# Fitting a minibinder to a DUF1428 protein

The binder covered a surface of helices, loops and neighboring strands on a DUF1428 domain-containing protein from Alphaproteobacteria. This patch is rich in methionines, whose flexible, oily side chains lie among lysines and a few acidic residues.

Target sequence: MPLPYVEGFLIPVPAGGRDAYLEAARIAAPIFRELGALSVVEAWGDDIADGKVTDFRRAVLAEPGEAVVFSWITWPDKPTRDAGKAAMMADERMKSAGMPFDGKRMIVGGFQAILDTGHDPSS

Starting binder, 85 residues: GFKKYNKKFVKKVIEIMKERFKELMEEYGTGDPEYDAFFAGIEVHELLDKILREEGFTEEEIEEVEKEFHKEIVPILKEYVRRKR

Predicted structure:
Amino acid sequence: MPLPYVEGFLIPVPAGGRDAYLEAARIAAPIFRELGALSVVEAWGDDIADGKVTDFRRAVLAEPGEAVVFSWITWPDKPTRDAGKAAMMADERMKSAGMPFDGKRMIVGGFQAILDTGHDPSS
Amino acid sequence: GFKKYNKKFVKKVIEIMKERFKELMEEYGTGDPEYDAFFAGIEVHELLDKILREEGFTEEEIEEVEKEFHKEIVPILKEYVRRKR
């Protein structure tokens, strides 16, 4: 199996908003999985370095009292991600997820994995 | 629903919300047009619901208007994404 395609996110979320964020993720993650995603990981910032030049907080203009969520979705390939993203955007279930964060500061991008030591090329 | 709301009022509100949706898509700036449109959609649906509740619409009436509104914004969303690619 070829190396996965990764869609990555950085999101600033109010510190008191962890539960609301998790509830939104619990709605969205199964839908991504139905649409062909291999995995969905949502990671709440815990030990983020205070960089001299940049860091995870500065990347999203995090305000005092905000946490940074580091999330990624792995897909078998880019065409599968493209189709899944389009279908997700139209899925009625996403209306109930809400937006418990400032979507205007979300960073998103697509990455072709070039090394994955957990990847089994024969599967 | 029919007696609590006026078809002319609903059409007017939907047209206003369609224009607001177009504005919001330009305000979200992830650079990914699908996510920008999606977030704008969430916000404009919340605004429509708020307006309709303030006007005394029942939840069933709101659901009916939201179904019509959804059909109206899908082509706007598709055109926005096409334009940005």
């Amino acid at each position: 199996m070829p190396l996965p395609y990764v869609e990555g996110f950085l999101i600033p979320v109010p510190a008191g908003g962890r539960d609301a964020y998790l509830e939104a993720a619990r709605i969205a993650a199964p839908i991504f999985r139905e649409l062909g995603a291999l995995s969905v990981v949502e990671a709440w910032g815990d030990d983020i370095a205070d960089g001299k030049v940049t860091d995870f907080r500065r990347a999203v203009l995090a305000e005092p009292g905000e946490a940074v969520v580091f999330s990624w979705i792995t897909w078998p390939d880019k065409p599968t991600r493209d189709a899944g993203k389009a279908a997700m955007m139209a899925d009625e279930r996403m209306k109930s997820a809400g937006m418990p964060f400032d979507g205007k500061r979300m960073i998103v991008g697509g990455f072709q994995a070039i090394l994955d030591t957990g990847h089994d090329p024969s599967s | 629903g029919f007696k609590k709301y006026n078809k002319k009022f609903v059409k007017k509100v939907i047209e206003i919300m369609k224009e607001r949706f177009k504005e919001l898509m330009e305000e979200y700036g992830t650079g990914d047009p699908e996510y920008d449109a999606f977030f704008a959609g969430i916000e404009v649906h919340e605004l429509l619901d708020k307006i309709l509740r303030e006007e005394g619409f029942t939840e069933e009436e709101i659901e009916e208007v939201e179904k019509e509104f959804h059909k109206e914004i899908v082509p706007i969303l598709k055109e926005y994404v096409r334009r940005k690619r």

All structures and binding effects described here were computed, and none was measured.

In the starting model, the binder's second helix lay across the target's M89, M94 and M99. Its first helix and the following loop reached the target's K104 and M106. Each variant was made from the best design so far, the incumbent, and compared with it.

## Around the target's K95, K85 and strands

The first variant, H45V, replaced a histidine in the binder's second helix that only grazed the target's K95. Predicted binding was essentially unchanged, so the starting design remained the incumbent. Valine made no lasting contact, and the binder's Y28 left the target's M99. The histidine had probably contributed little.

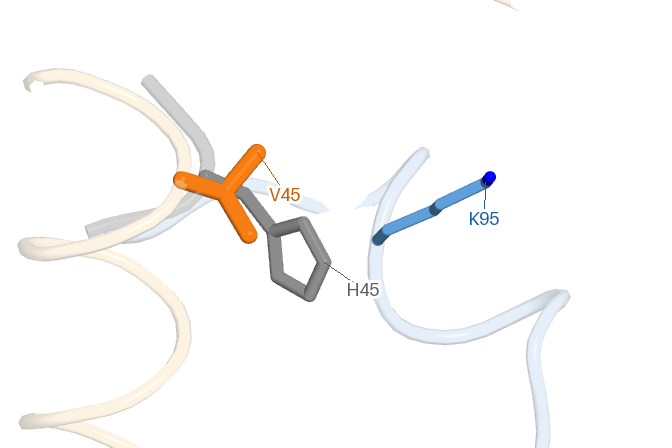
H45V beside the target's K95, with the old side chain in gray, the new one in orange and the target residue in blue. Dashes in these pictures mark polar contacts in a single prediction; the text follows the consensus of the predictions, so the two can differ.

D32S changed a binder loop aspartate that formed a salt bridge with the target's K85, rested against V108 and sat near the like-charged E7. The variant came out level in the prediction and was not kept. Serine hydrogen-bonded to K85, while contacts with the target's M89 shifted from the binder's second helix to its third. Giving up both an attraction and a repulsion may have balanced out.

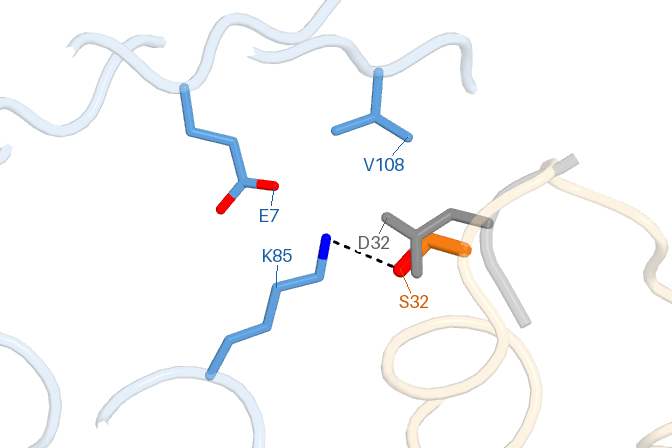
D32S with the target's E7, K85 and V108.

D32A removed the same aspartate, together with L47I at a second-helix position without steady target contact. Again there was no predicted gain or loss, and the incumbent stayed. Alanine merely brushed the target's V108, and isoleucine stayed off the interface, suggesting that the charge at position 32 was dispensable here.

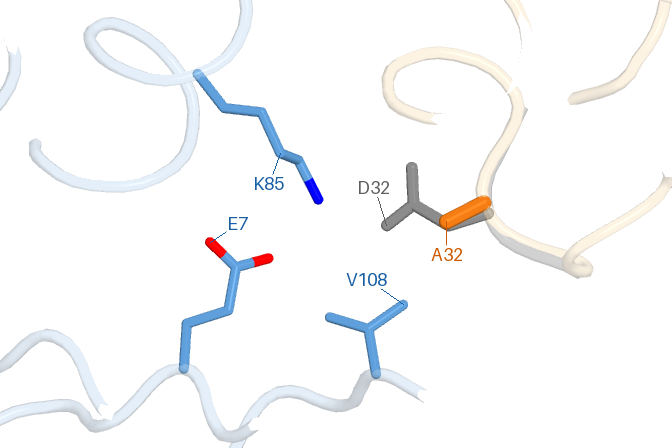
D32A with the target's E7, K85 and V108.

H45Y put a larger ring in place of the histidine skimming the target's K95. The prediction hardly moved, and histidine was retained. Tyrosine did settle against K95, but the binder's Y28 lost the target's M99, perhaps an even trade.

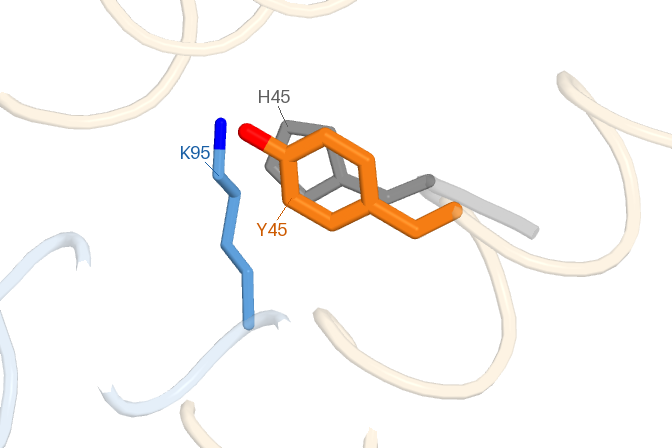
H45Y beside the target's K95.

Y35E replaced a second-helix tyrosine that hydrogen-bonded to the target's E7 and lay against E7, F9, K85, M89, M106 and V108. This was a poorer predicted binder and was dropped. It could not be placed reliably on the target, so its contacts were unknown. Glutamate would plausibly sacrifice the ring's broad packing and bring a negative charge near E7.

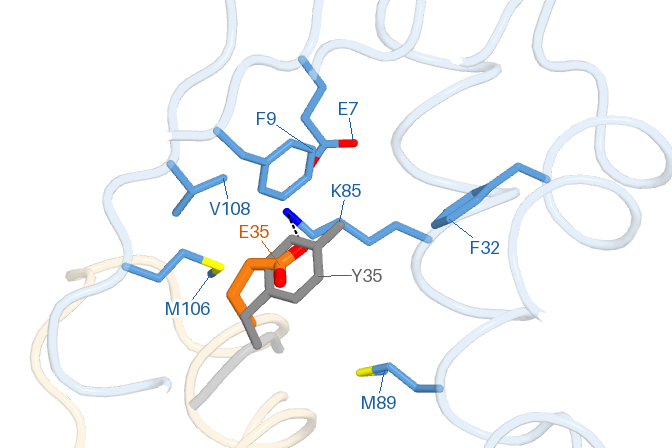
Y35E among the target's E7, F9, F32, K85, M89, M106 and V108.

## From the target's M99 and K104 to M89

F39S and L77M were tried together. The binder's F39, in the second helix, touched the target's M99, F101, G103 and M106, whereas L77, in the third, had no stable partner. The pair gave a predicted gain and became the incumbent.

Serine kept only M99, and the new methionine reached the target's M89. The binder's A37 also met M89 as Y35 and F38 left it. In the third helix, H70 hydrogen-bonded to the backbone of the target's A90, and V74 leaned on that alanine. The interface may have resettled to use this helix more, although neither substitution could be credited alone.

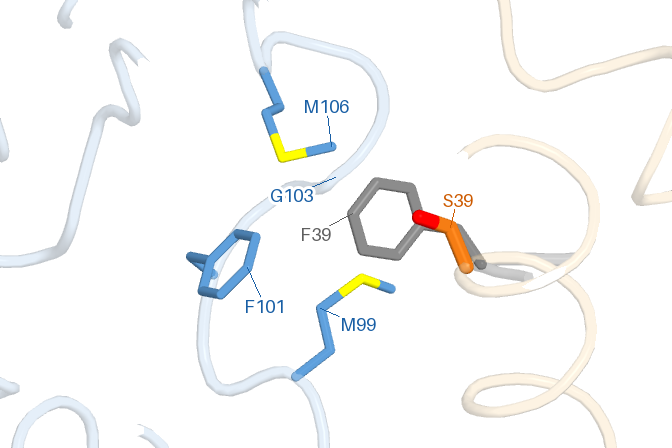
F39S with the target's M99, F101, G103 and M106.

E27R reversed the charge of a first-helix glutamate that formed a salt bridge with the target's K104. The predicted loss was large, and glutamate stayed. Arginine found no steady partner, and the binder's A37 and V74 lost their contacts. Replacing an attraction to the lysine with a like charge was the likely cause.

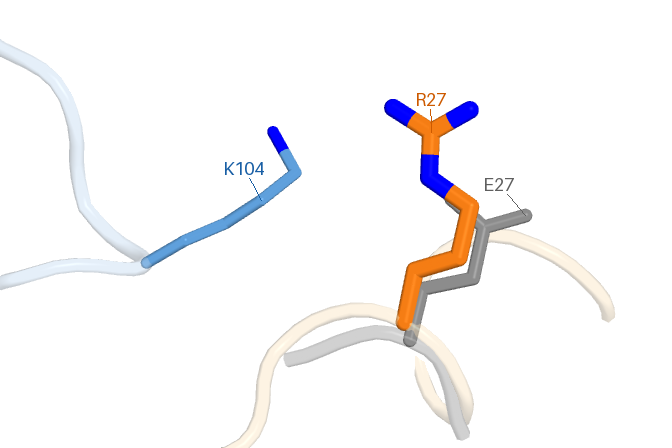
E27R beside the target's K104.

The next variant combined Y28W and E34K. The binder's loop tyrosine had rested on the target's M99, G103 and K104, and its second-helix glutamate on K85 and M89. The pair came out far behind in the prediction and was discarded. No dependable bound arrangement emerged. Lysine may have repelled K85, or tryptophan may have crowded its site, but the effects could not be separated.

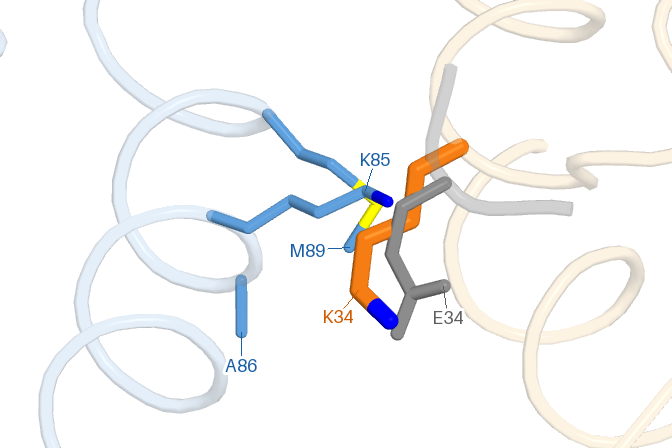
E34K with the target's K85, A86 and M89.

A37M and S39K enlarged two small second-helix residues, which touched the target's M89 and M99 respectively. Together they were predicted to weaken binding greatly, and neither was kept. Lysine still reached M99, but the new methionine had no lasting contact, and the binder's V74 left the target's A90. The extra bulk may have prevented a close fit.

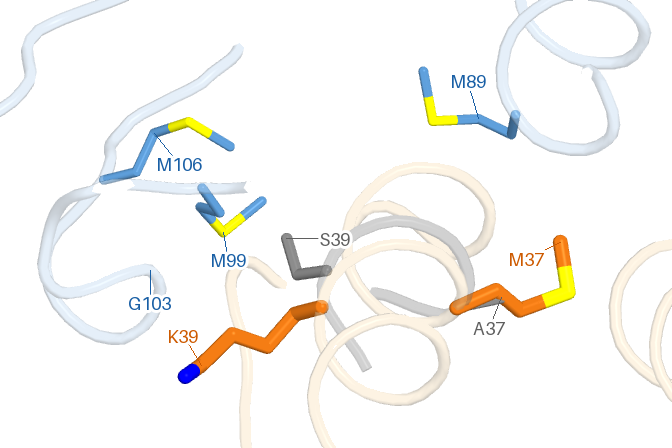
S39K and A37M with the target's M89, M99, G103 and M106.

E34S shortened the glutamate lying against the target's K85 and M89. A predicted loss left the incumbent in place. Serine touched both residues, but the binder's A37 lost M89, and a new salt bridge from its D49 to the target's K95 did not compensate. A negative charge near K85 probably helped even without a direct salt bridge.

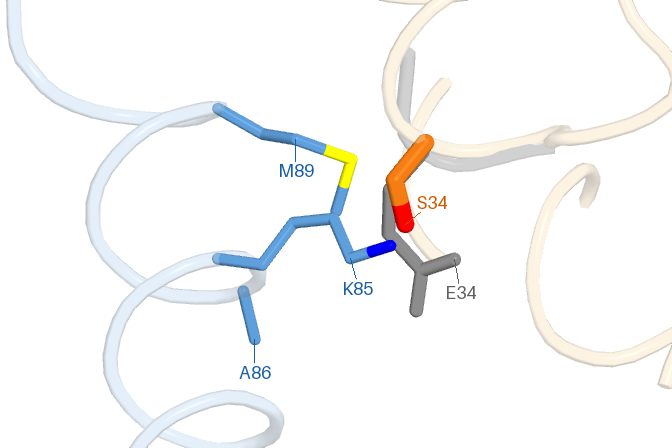
E34S with the target's K85, A86 and M89.

Y28E and M77V replaced the ring covering the target's M99, G103 and K104 and the methionine reaching its M89. This variant came out behind in the prediction and was set aside. Glutamate scarcely reached K104, valine made no steady contact, and the binder's E27 lost its salt bridge. Reduced nonpolar contact at either position could explain the result.

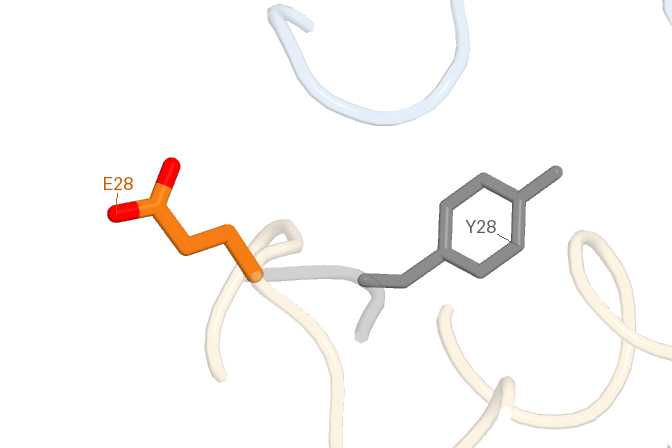
Y28E, with the old binder laid onto the new pose.

## The target's surface from K85 to M99

F38L exchanged a second-helix phenylalanine, which touched the target's M88 and M94, for a smaller hydrophobic residue. It was predicted to strengthen binding greatly and became the incumbent.

Leucine sat against the target's M89 and M94, and its neighbors adjusted. The binder's E34 gained a salt bridge with the target's K85, Y35 reached the target's F32, and I42 moved from the target's M99 to M94. Leucine probably fitted among the methionines better than the rigid ring, letting the whole helix seat more favorably.

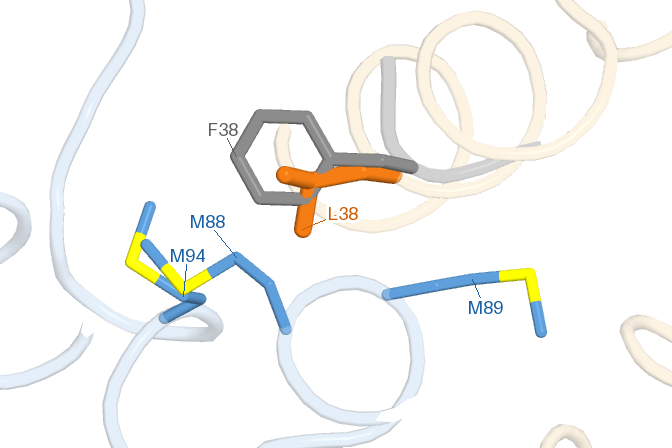
F38L among the target's M88, M89 and M94.

M77L restored the original leucine where methionine touched the target's M89. The reversion was a poorer predicted binder, so methionine remained. Leucine contacted both M89 and A90, but the binder's E34 lost its salt bridge and A37 lost M89. Methionine's advantage seemed to lie in how it let the second helix sit.

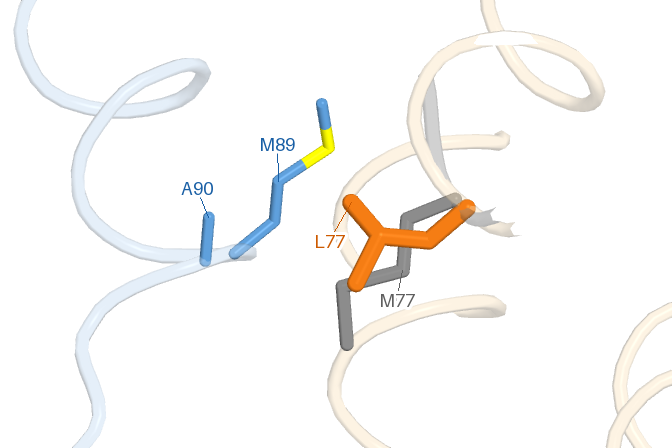
M77L with the target's M89 and A90.

M77F put an aromatic ring at the same contact with the target's M89. It brought a large predicted loss and was rejected. Phenylalanine still touched M89, but the binder's T30 left the target's M106, and the target's K85 lost both its packing with D32 and its salt bridge with E34. The stiff ring may have displaced that part of the binder.

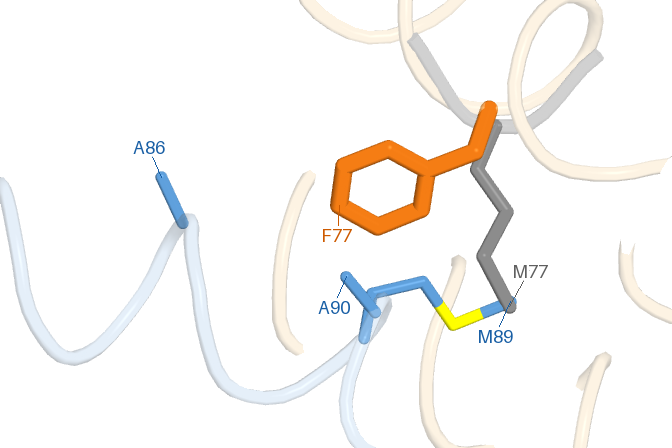
M77F with the target's A86, M89 and A90.

H45V and L47I were then paired. By now the binder's H45 lay against the target's K95, while L47 still had no steady contact. The combination was predicted to weaken binding and was not adopted. Valine kept K95, but the binder's E63 lost its salt bridge to that lysine, and Y35 left the target's F32. Both substitutions had appeared in neutral variants earlier, so either their pairing or the altered interface presumably mattered.

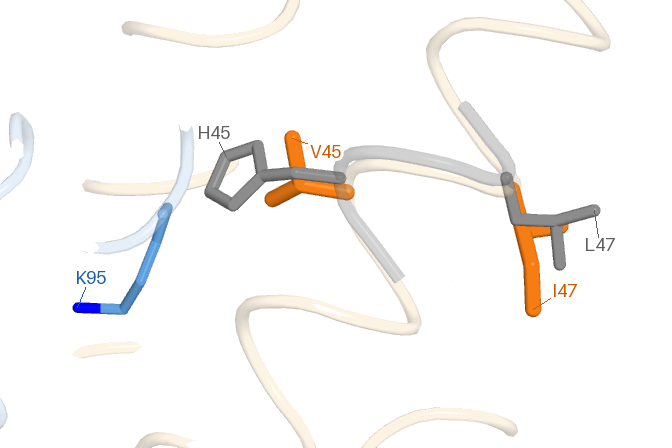
H45V and L47I with the target's K95.

E34W replaced the glutamate that touched the target's M89 and paired with its K85. The variant fell far behind the incumbent in the prediction. Tryptophan contacted both residues but could not form the salt bridge, and the binder's L38 lost M89. As with serine, the missing charge probably hurt, here perhaps compounded by bulk.

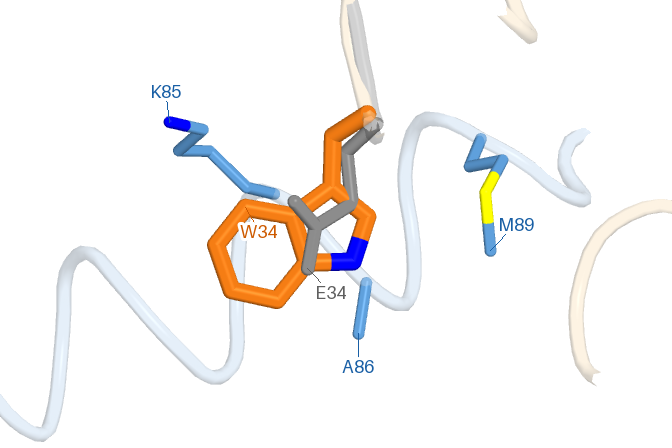
E34W with the target's K85, A86 and M89.

T30I and I42E changed a loop threonine on the target's M106 and a second-helix isoleucine on its M94 and G98. The result was a much poorer predicted binder, and the incumbent stood. The new isoleucine only skimmed the target's G103, M106 and V108, while glutamate touched G98 and M99. The binder's E27 also lost its salt bridge. A charge among methionines was a plausible cost, though T30I may have contributed.

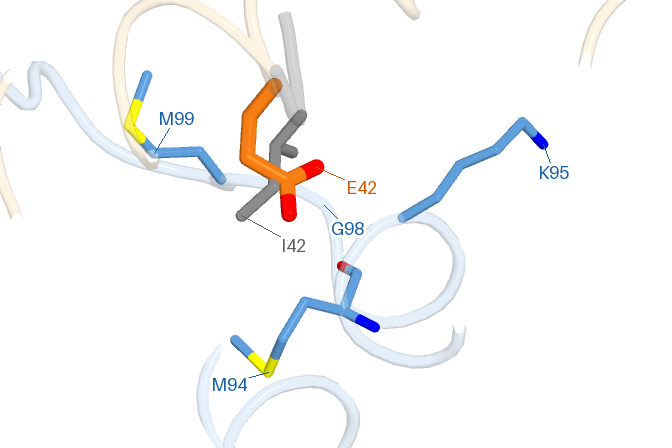
I42E with the target's M94, K95, G98 and M99.

M77H substituted a polar ring for the methionine against the target's M89. The predicted loss was large, and methionine was kept. Histidine maintained that contact, but the binder's E34 salt bridge disappeared and Y35 left the target's F32. Like leucine and phenylalanine, it apparently could not stand in for a slender, flexible chain.

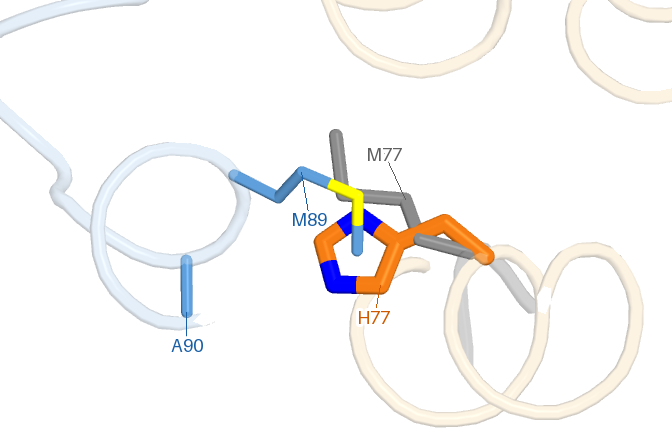
M77H with the target's M89 and A90.

## The whole interface

The best design carried F38L, F39S and L77M. It was a far better predicted binder than the start, with a confidently modelled interface.

Final sequence: GFKKYNKKFVKKVIEIMKERFKELMEEYGTGDPEYDALSAGIEVHELLDKILREEGFTEEEIEEVEKEFHKEIVPIMKEYVRRKR

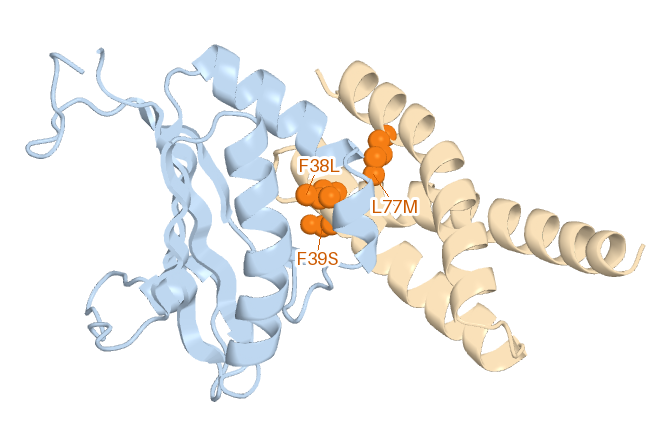
The final complex, with the target in pale blue, the binder in pale orange and the side chains that differ from the start as orange spheres.

The predictions favored nonpolar side chains shaped to the target's methionines. The clearest cases were leucine at binder position 38, against M89 and M94, and methionine at 77, against M89. Tyrosine at 35 was preferred over glutamate for covering the strands and hydrogen-bonding to the target's E7. Glutamates at 27 and 34 suited the target's K104 and K85.

Small residues at binder positions 37 and 39, tyrosine at 28, threonine at 30 and isoleucine at 42 were also favored, though only on the evidence of paired substitutions. Positions 32 and 45 tolerated change in the starting design, but that freedom may not carry over to the final one.

The predictions argued against a positive charge facing the target's K104, losing the acid at binder position 34, and rings at 38 or 77. Every variant that put glutamate in place of a tyrosine or isoleucine at the interface also came out behind in the prediction.